**Scientist:** A lone cysteine sits among the lysines and tyrosines of this site on a VRR-NUC domain-containing protein from Bacteroidales.

The target sequence is: MRYKKPELIKQLERALLEQKRLKYPNIPDECLAPITHTDKTANGLTKAIIAFIKLRGGQAERITSSGRVIQHRGRATYIPGTSTNGTADISATIKGRSVKIEVKIGADRQSPAQIAYQKAIEKAGGLYVIAKDFTTFCAWYRKMYN

The starting design, a 71-residue minibinder, is: MDEEMTNEEEIRFLRRQIRRISRILKFLRREKRRAKREGNEGLYQEYKDFIEHQEDKKRNLEEIVEDLKKQ

Folding the sequences together gives this model.
Amino acid sequence: MRYKKPELIKQLERALLEQKRLKYPNIPDECLAPITHTDKTANGLTKAIIAFIKLRGGQAERITSSGRVIQHRGRATYIPGTSTNGTADISATIKGRSVKIEVKIGADRQSPAQIAYQKAIEKAGGLYVIAKDFTTFCAWYRKMYN
Amino acid sequence: MDEEMTNEEEIRFLRRQIRRISRILKFLRREKRRAKREGNEGLYQEYKDFIEHQEDKKRNLEEIVEDLKKQ
């Protein structure tokens, strides 16, 4: 199957490279290897969306499904990951709004758990978006935050 | 310009980028050591931070390669 990288992914890559040039002024230009993103896979699209949100000044992070250990007052505390179907793939804050982003590649549909999660987020005043590709996500972003 | 790629073509492209990053890392580590020997703490920290970024970037490309192989 052939994949054509969307122009908006190429624009993201160029913008990220420019940002790195500003951040690392003493690193030789030839060491600033091209930044590569893709929306062909769910993992790739997730990473591209997070990079885009951060580039534009937002906060974004992948929602983990695994538990983790954190330190609190010198004591290790286990924080369980989510094990339920339905949580989104990305949690973000964009211009003061809570945003949850579900990545769906191909013909995937929301499960009942995902629909319930969406309703809870929207009832609480957050935004929920399903991203099937990077171009469509950027169109949603532009509509919401023009 | 033909921008369409099969998975196999994209994997070859990404592996070339991974090899390029590996060569760049060797150079950067040498320059980081030079900055430390010269007492240039600011430059040393800049190289150290950029090296960590490049290592993360290499890992990300390796993940994309593995994702494409599963398709």

How does the binder meet that cysteine?

**Colleague:** Its Ile24, Phe27 and Leu28, in helix 1, and Phe50, in helix 2, gather around target Cys31. Helix 2 runs on across the site, while the binder's N-terminal loop pairs with the target's N-terminus. Every structure here is predicted, and every outcome is inferred from those predictions rather than measured.

**Scientist:** Each round is compared with the best design so far, the parent sequence. What happens with Tyr47Phe, in helix 2, where the tyrosine rests against target Ile27?

**Colleague:** It scores far below the parent sequence, and the binder can no longer be placed reliably. Only a hydroxyl is removed, and it has no evident hydrogen bond to the target, so the contacts don't explain the loss.

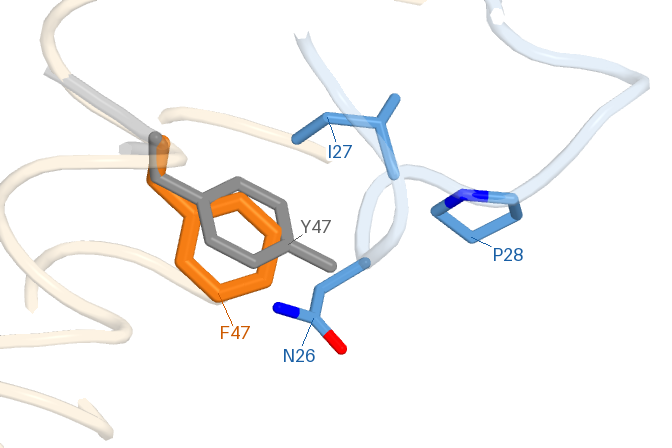
Tyr47Phe overlaid on the parent's pose, with the old side chain gray, the new one orange, and target Asn26, Ile27 and Pro28 blue. Only one of the repeated predictions is pictured each time, with dashes for its possible hydrogen bonds; the discussion ignores those that don't recur across predictions.

**Scientist:** Next door, binder Glu46 lies against target Tyr24, Asn26 and Ile27, hydrogen bonding to Asn26's side chain and backbone. What about Glu46Arg?

**Colleague:** That is predicted to bind more weakly. Arginine only grazes Asn26, binder Leu43 leaves that residue, and binder Phe27 and Leu28 leave Cys31. Binder Gln54 and Asn60 gain hydrogen bonds to the target's backbone, but these apparently cannot replace the carboxylate's.

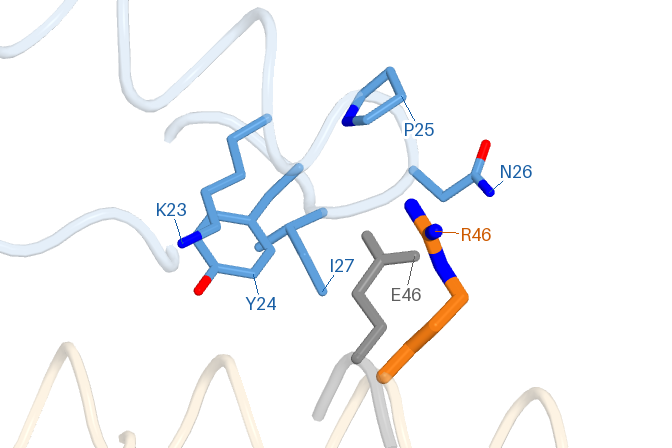
Glu46Arg beside the target stretch from Lys23 to Ile27.

**Scientist:** And Tyr47Ser, replacing the ring that touches target Ile27?

**Colleague:** It is predicted to be very harmful, with no dependable placement of the binder. Since neither a ring alone nor a hydroxyl on a short side chain suffices, the position may need the whole tyrosine.

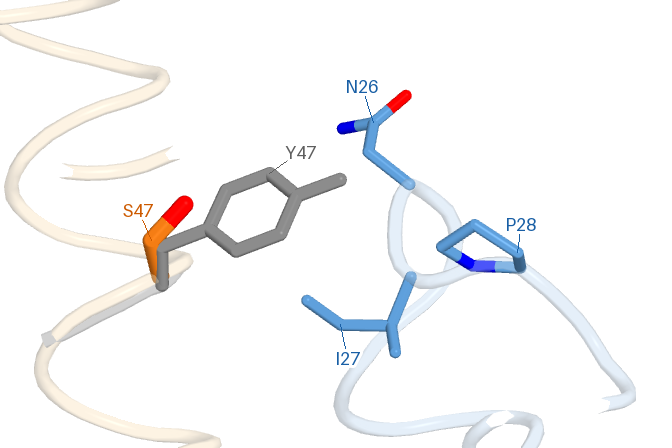
Tyr47Ser overlaid on the parent's pose, near target Asn26, Ile27 and Pro28.

**Scientist:** Farther along helix 2, binder Ile64 sits against target Thr38. How does Ile64Thr fare?

**Colleague:** It scores below the parent sequence. The new threonine just brushes target Lys47, while binder Leu61 and Asp67 lose their packing with target Thr36 and Thr41. A smaller, more polar side chain probably fills this space less well.

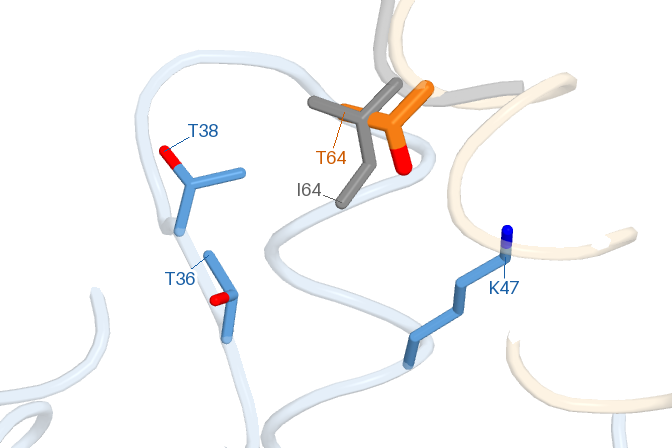
Ile64Thr with target Thr36, Thr38 and Lys47.

**Scientist:** What does Glu46Tyr do, putting an aromatic ring where the glutamate bonds to target Asn26?

**Colleague:** The variant is predicted to bind much more weakly, and no trustworthy arrangement of the complex emerges. Tyrosine can hydrogen bond, but its bulky ring probably cannot present the hydroxyl where the carboxylate sits.

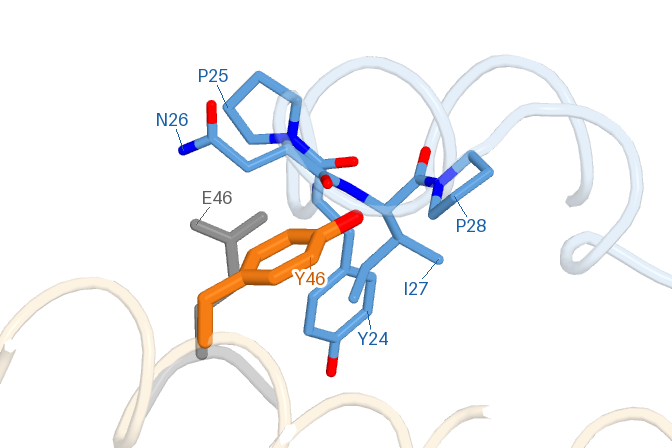
Glu46Tyr overlaid on the parent's pose, beside the target stretch from Tyr24 to Pro28.

**Scientist:** Binder Phe50, in helix 2, nestles among target Tyr24, Ile27, Cys31 and Leu32. What follows from Phe50Gly?

**Colleague:** It scores far below the parent sequence. The binder docks differently, with glycine hardly reaching target Cys31 and Ala33. Removing the ring likely empties the middle of a hydrophobic patch, and glycine may also loosen the helix.

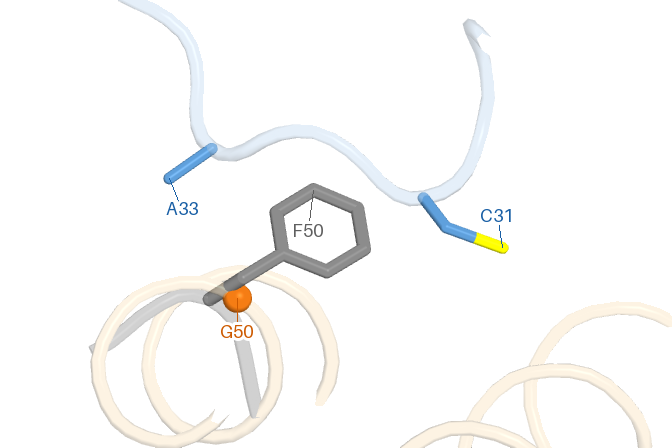
Phe50Gly with the old binder overlaid on the new pose, near target Cys31 and Ala33.

**Scientist:** How about Glu46Lys, exchanging the acid at target Asn26 for an amine?

**Colleague:** That edit is predicted to be very harmful. Lysine makes only glancing contact with target Tyr24 and Asn26, and binder Leu43 comes away from Asn26. Like arginine, charged lysine donates hydrogen bonds, whereas this spot seems to need an acceptor.

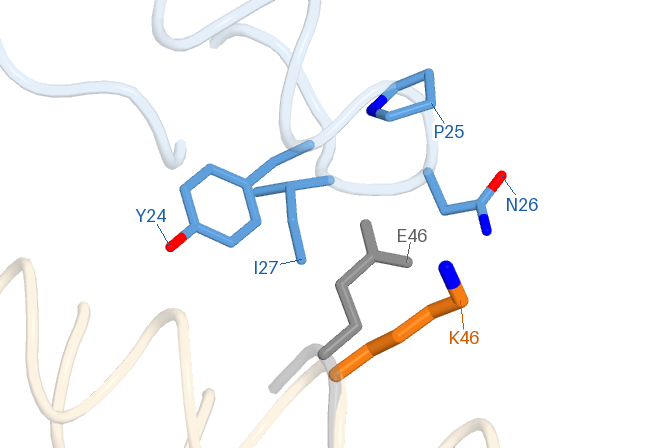
Glu46Lys with target Tyr24, Pro25, Asn26 and Ile27.

**Scientist:** Histidine can donate or accept. What does Glu46His give at that same contact with target Asn26?

**Colleague:** It scores far below the parent sequence, leaving the binder's position uncertain. With arginine, tyrosine, lysine and histidine all falling short, I infer that glutamate's shape and negative charge together suit this target loop.

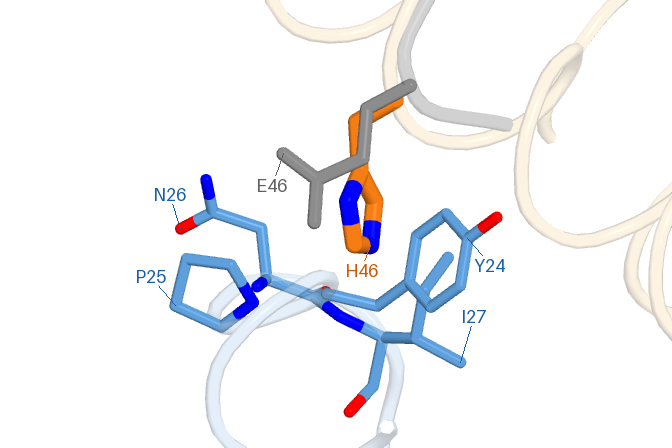
Glu46His overlaid on the parent's pose, with target Tyr24, Pro25, Asn26 and Ile27.

**Scientist:** In helix 1, binder Glu9 forms a salt bridge with target Arg2. What is the result of Glu9Lys?

**Colleague:** It is predicted to bind far more weakly, and the complex has no reliable geometry. Reversing the charge presumably turns attraction into repulsion beside the target's basic N-terminus.

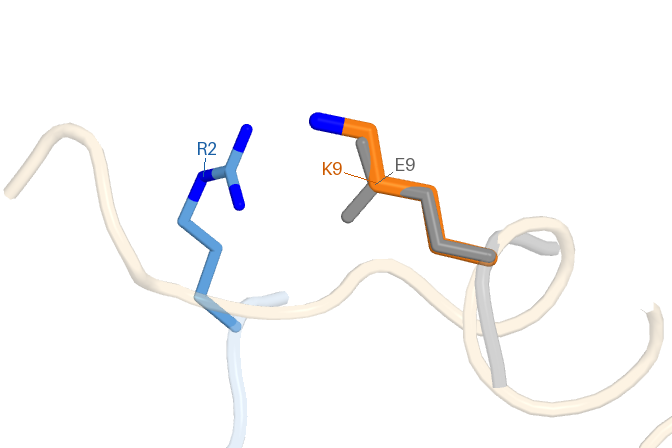
Glu9Lys overlaid on the parent's pose, next to target Arg2.

**Scientist:** Binder Leu61, in helix 2, leans on target Thr36. And Leu61Phe?

**Colleague:** This one is predicted to be very harmful. Phenylalanine still meets Thr36, but binder Ile64 loses target Thr38. The larger, rigid ring may prop the neighbouring helical turn away from the surface.

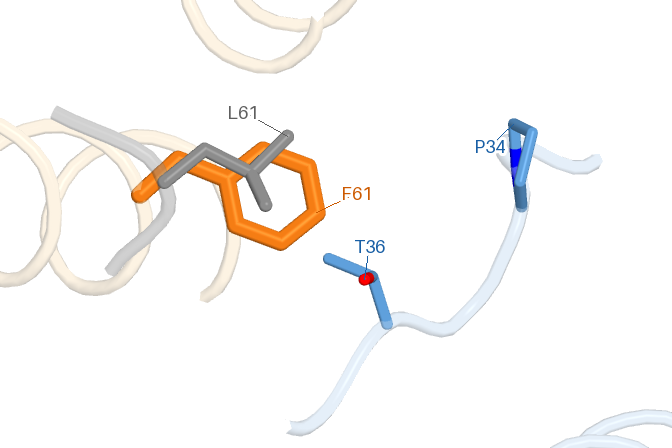
Leu61Phe with target Pro34 and Thr36.

**Scientist:** What about Arg12Ala, in helix 1, where the arginine has no consistent contact with the target?

**Colleague:** It is predicted to be harmless, though it brings no gain and isn't kept. Alanine has no lasting target contact either, which probably explains why so large a chemical change matters so little.

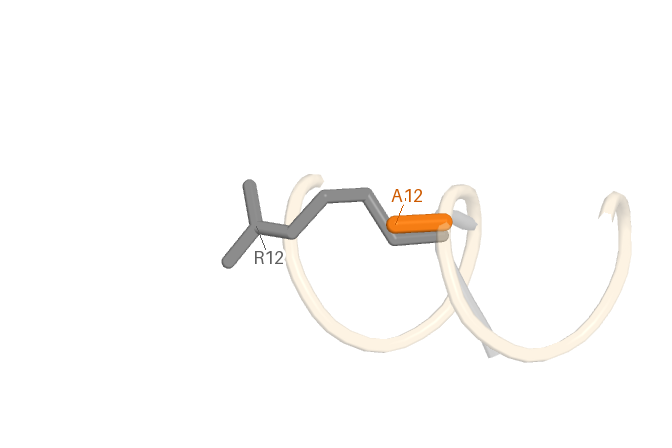
Arg12Ala, with no target residue close enough to draw.

**Scientist:** Binder Glu3, in the N-terminal loop, skims target Tyr3, Lys4 and Lys5. How does Glu3Asp compare?

**Colleague:** It scores about level, so the starting design remains the parent sequence. Aspartate lies against Lys4 and forms a salt bridge with target Lys10, while binder Glu63 gains a hydrogen bond to target Asn43. An ion pair on a loop may barely repay the cost of displacing water.

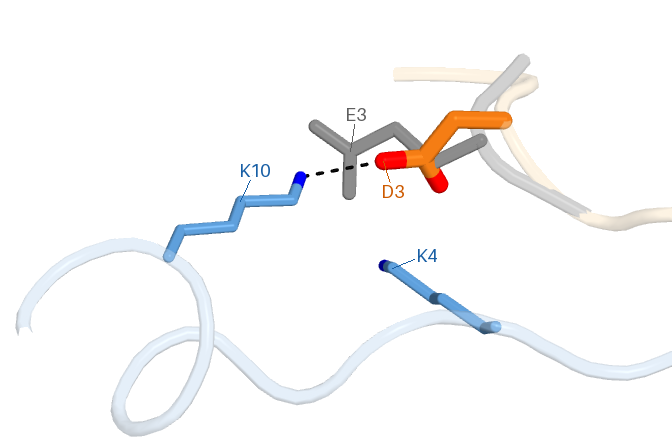
Glu3Asp with target Lys4 and Lys10.

**Scientist:** What happens with Ile64Leu, at the helix 2 contact with target Thr38?

**Colleague:** It is predicted to bind more tightly and becomes the parent sequence. Leucine keeps the Thr38 contact. Binder His53 trades packing against target Lys20 for a hydrogen bond to Tyr24, binder Glu63 bonds to target Asn43, and binder Asp67 leaves target Thr41. Unlike threonine, leucine preserves the hydrophobic bulk, and branching farther from the backbone may let the helix settle better.

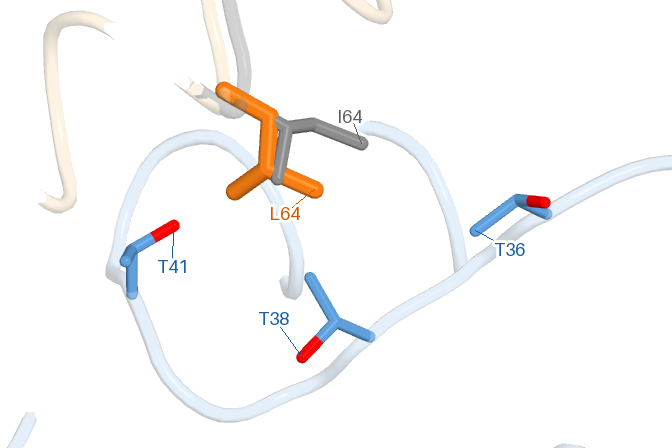
Ile64Leu with target Thr36, Thr38 and Thr41.

**Scientist:** In this parent, binder Glu4 lies in the loop along target Arg2, Tyr3 and Lys4, its backbone hydrogen bonding to Arg2. What does Glu4Val do?

**Colleague:** It scores below the parent sequence. Valine retains the backbone bond and touches Arg2 and Lys4, but loses Tyr3, and binder His53 no longer bonds to target Tyr24. An acid likely suits those basic neighbours better than a short hydrophobic side chain.

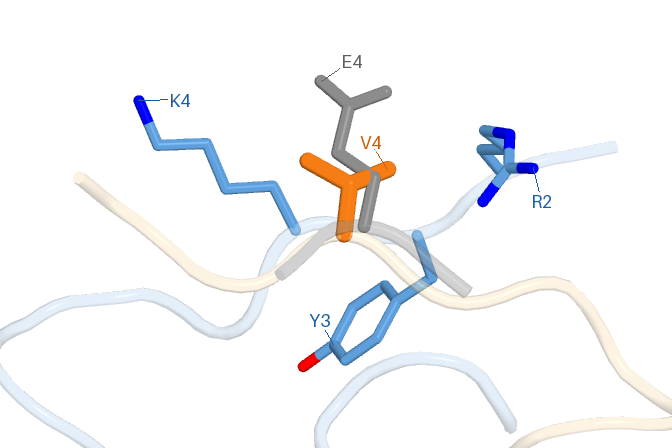
Glu4Val with target Arg2, Tyr3 and Lys4.

**Scientist:** Binder Lys57, in helix 2, hydrogen bonds to the backbone of target Ala33 and Pro34. How does Lys57Gln fare?

**Colleague:** The edit is predicted to be helpful and joins Ile64Leu in the parent sequence. Glutamine gives up Ala33, keeps the Pro34 bond and adds one to target Lys20, while binder Ile21 settles against Ala33. Its neutral amide can both donate and accept, which probably fits between a backbone carbonyl and a lysine better than another positive charge does.

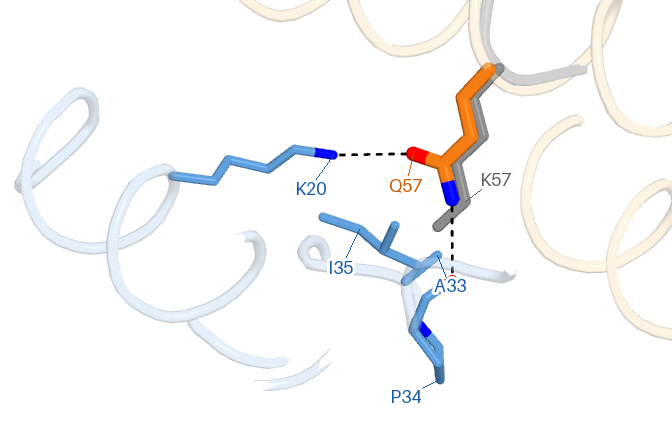
Lys57Gln with target Lys20, Ala33, Pro34 and Ile35.

**Scientist:** And Glu10Met, in helix 1, where the glutamate only brushes target Tyr3, Thr38 and Lys40?

**Colleague:** It scores roughly even with the parent sequence and isn't carried forward. Methionine rests against Tyr3 and Lys40, binder Gln71 engages Lys40, and binder Asp67 regains target Thr41, but binder Ile21 loses target Ala33. The gains may be offset by that loss and by removing an acid near a lysine.

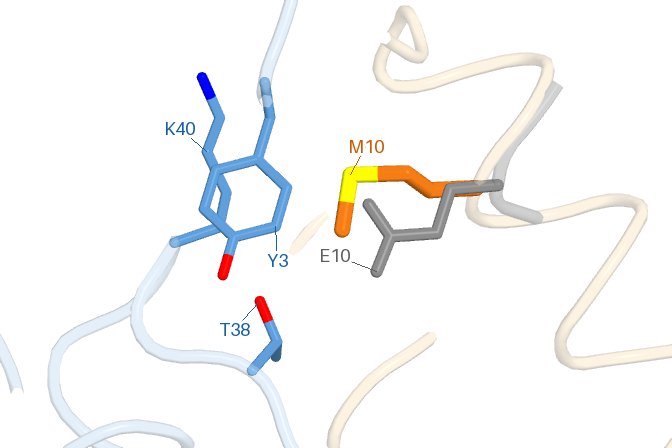
Glu10Met with target Tyr3, Thr38 and Lys40.

**Scientist:** Binder Thr6, in the loop, touches target Arg2. What comes of Thr6Asp?

**Colleague:** It is predicted to be harmless but no better, so the parent sequence stands. Aspartate scarcely reaches target Met1 and Lys40, and binder Asp2 loses its salt bridge with target Lys10. Threonine's contact with Arg2 seems dispensable.

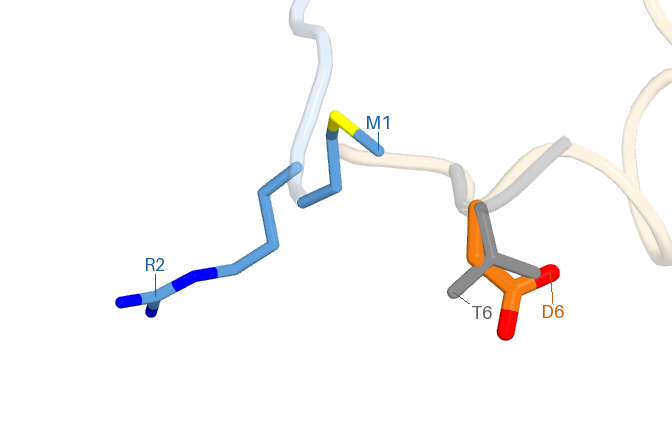
Thr6Asp with target Met1 and Arg2.

**Scientist:** Which design is best overall?

**Colleague:** Ile64Leu + Lys57Gln, which scores far above the starting design and has a confidently predicted interface.

Its sequence is: MDEEMTNEEEIRFLRRQIRRISRILKFLRREKRRAKREGNEGLYQEYKDFIEHQEDQKRNLEELVEDLKKQ

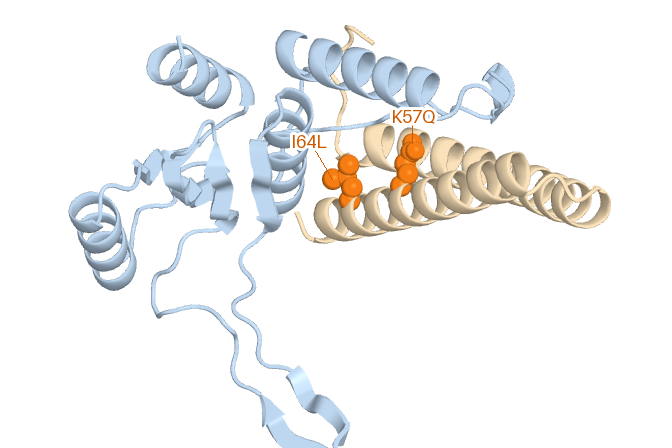
The whole final complex, with the target pale blue, the binder pale orange, and the side chains changed by Ile64Leu + Lys57Gln as orange spheres.

**Scientist:** So what does this target want from a binder?

**Colleague:** The predictions favor an interface carried mainly by helix 2. Near the cysteine, that means binder Phe50 in the hydrophobic patch, a complete tyrosine at 47 against target Ile27, and glutamate at 46 bonding to target Asn26. Farther along, they favor a neutral amide at 57 between target Lys20 and Pro34, and leucines at 61 and 64 against target Thr36 and Thr38. Acids at binder positions 4 and 9 suit the basic stretch around target Arg2.

Binder positions 3, 6, 10 and 12 tolerate the edits tried, though extra contacts at 3 and 10 bring no predicted gain. The predictions argue against a positive charge at 9 or 46, a ring at 46 or 61, valine at 4, a small polar residue at 64, and trimming the aromatic side chains at 47 and 50.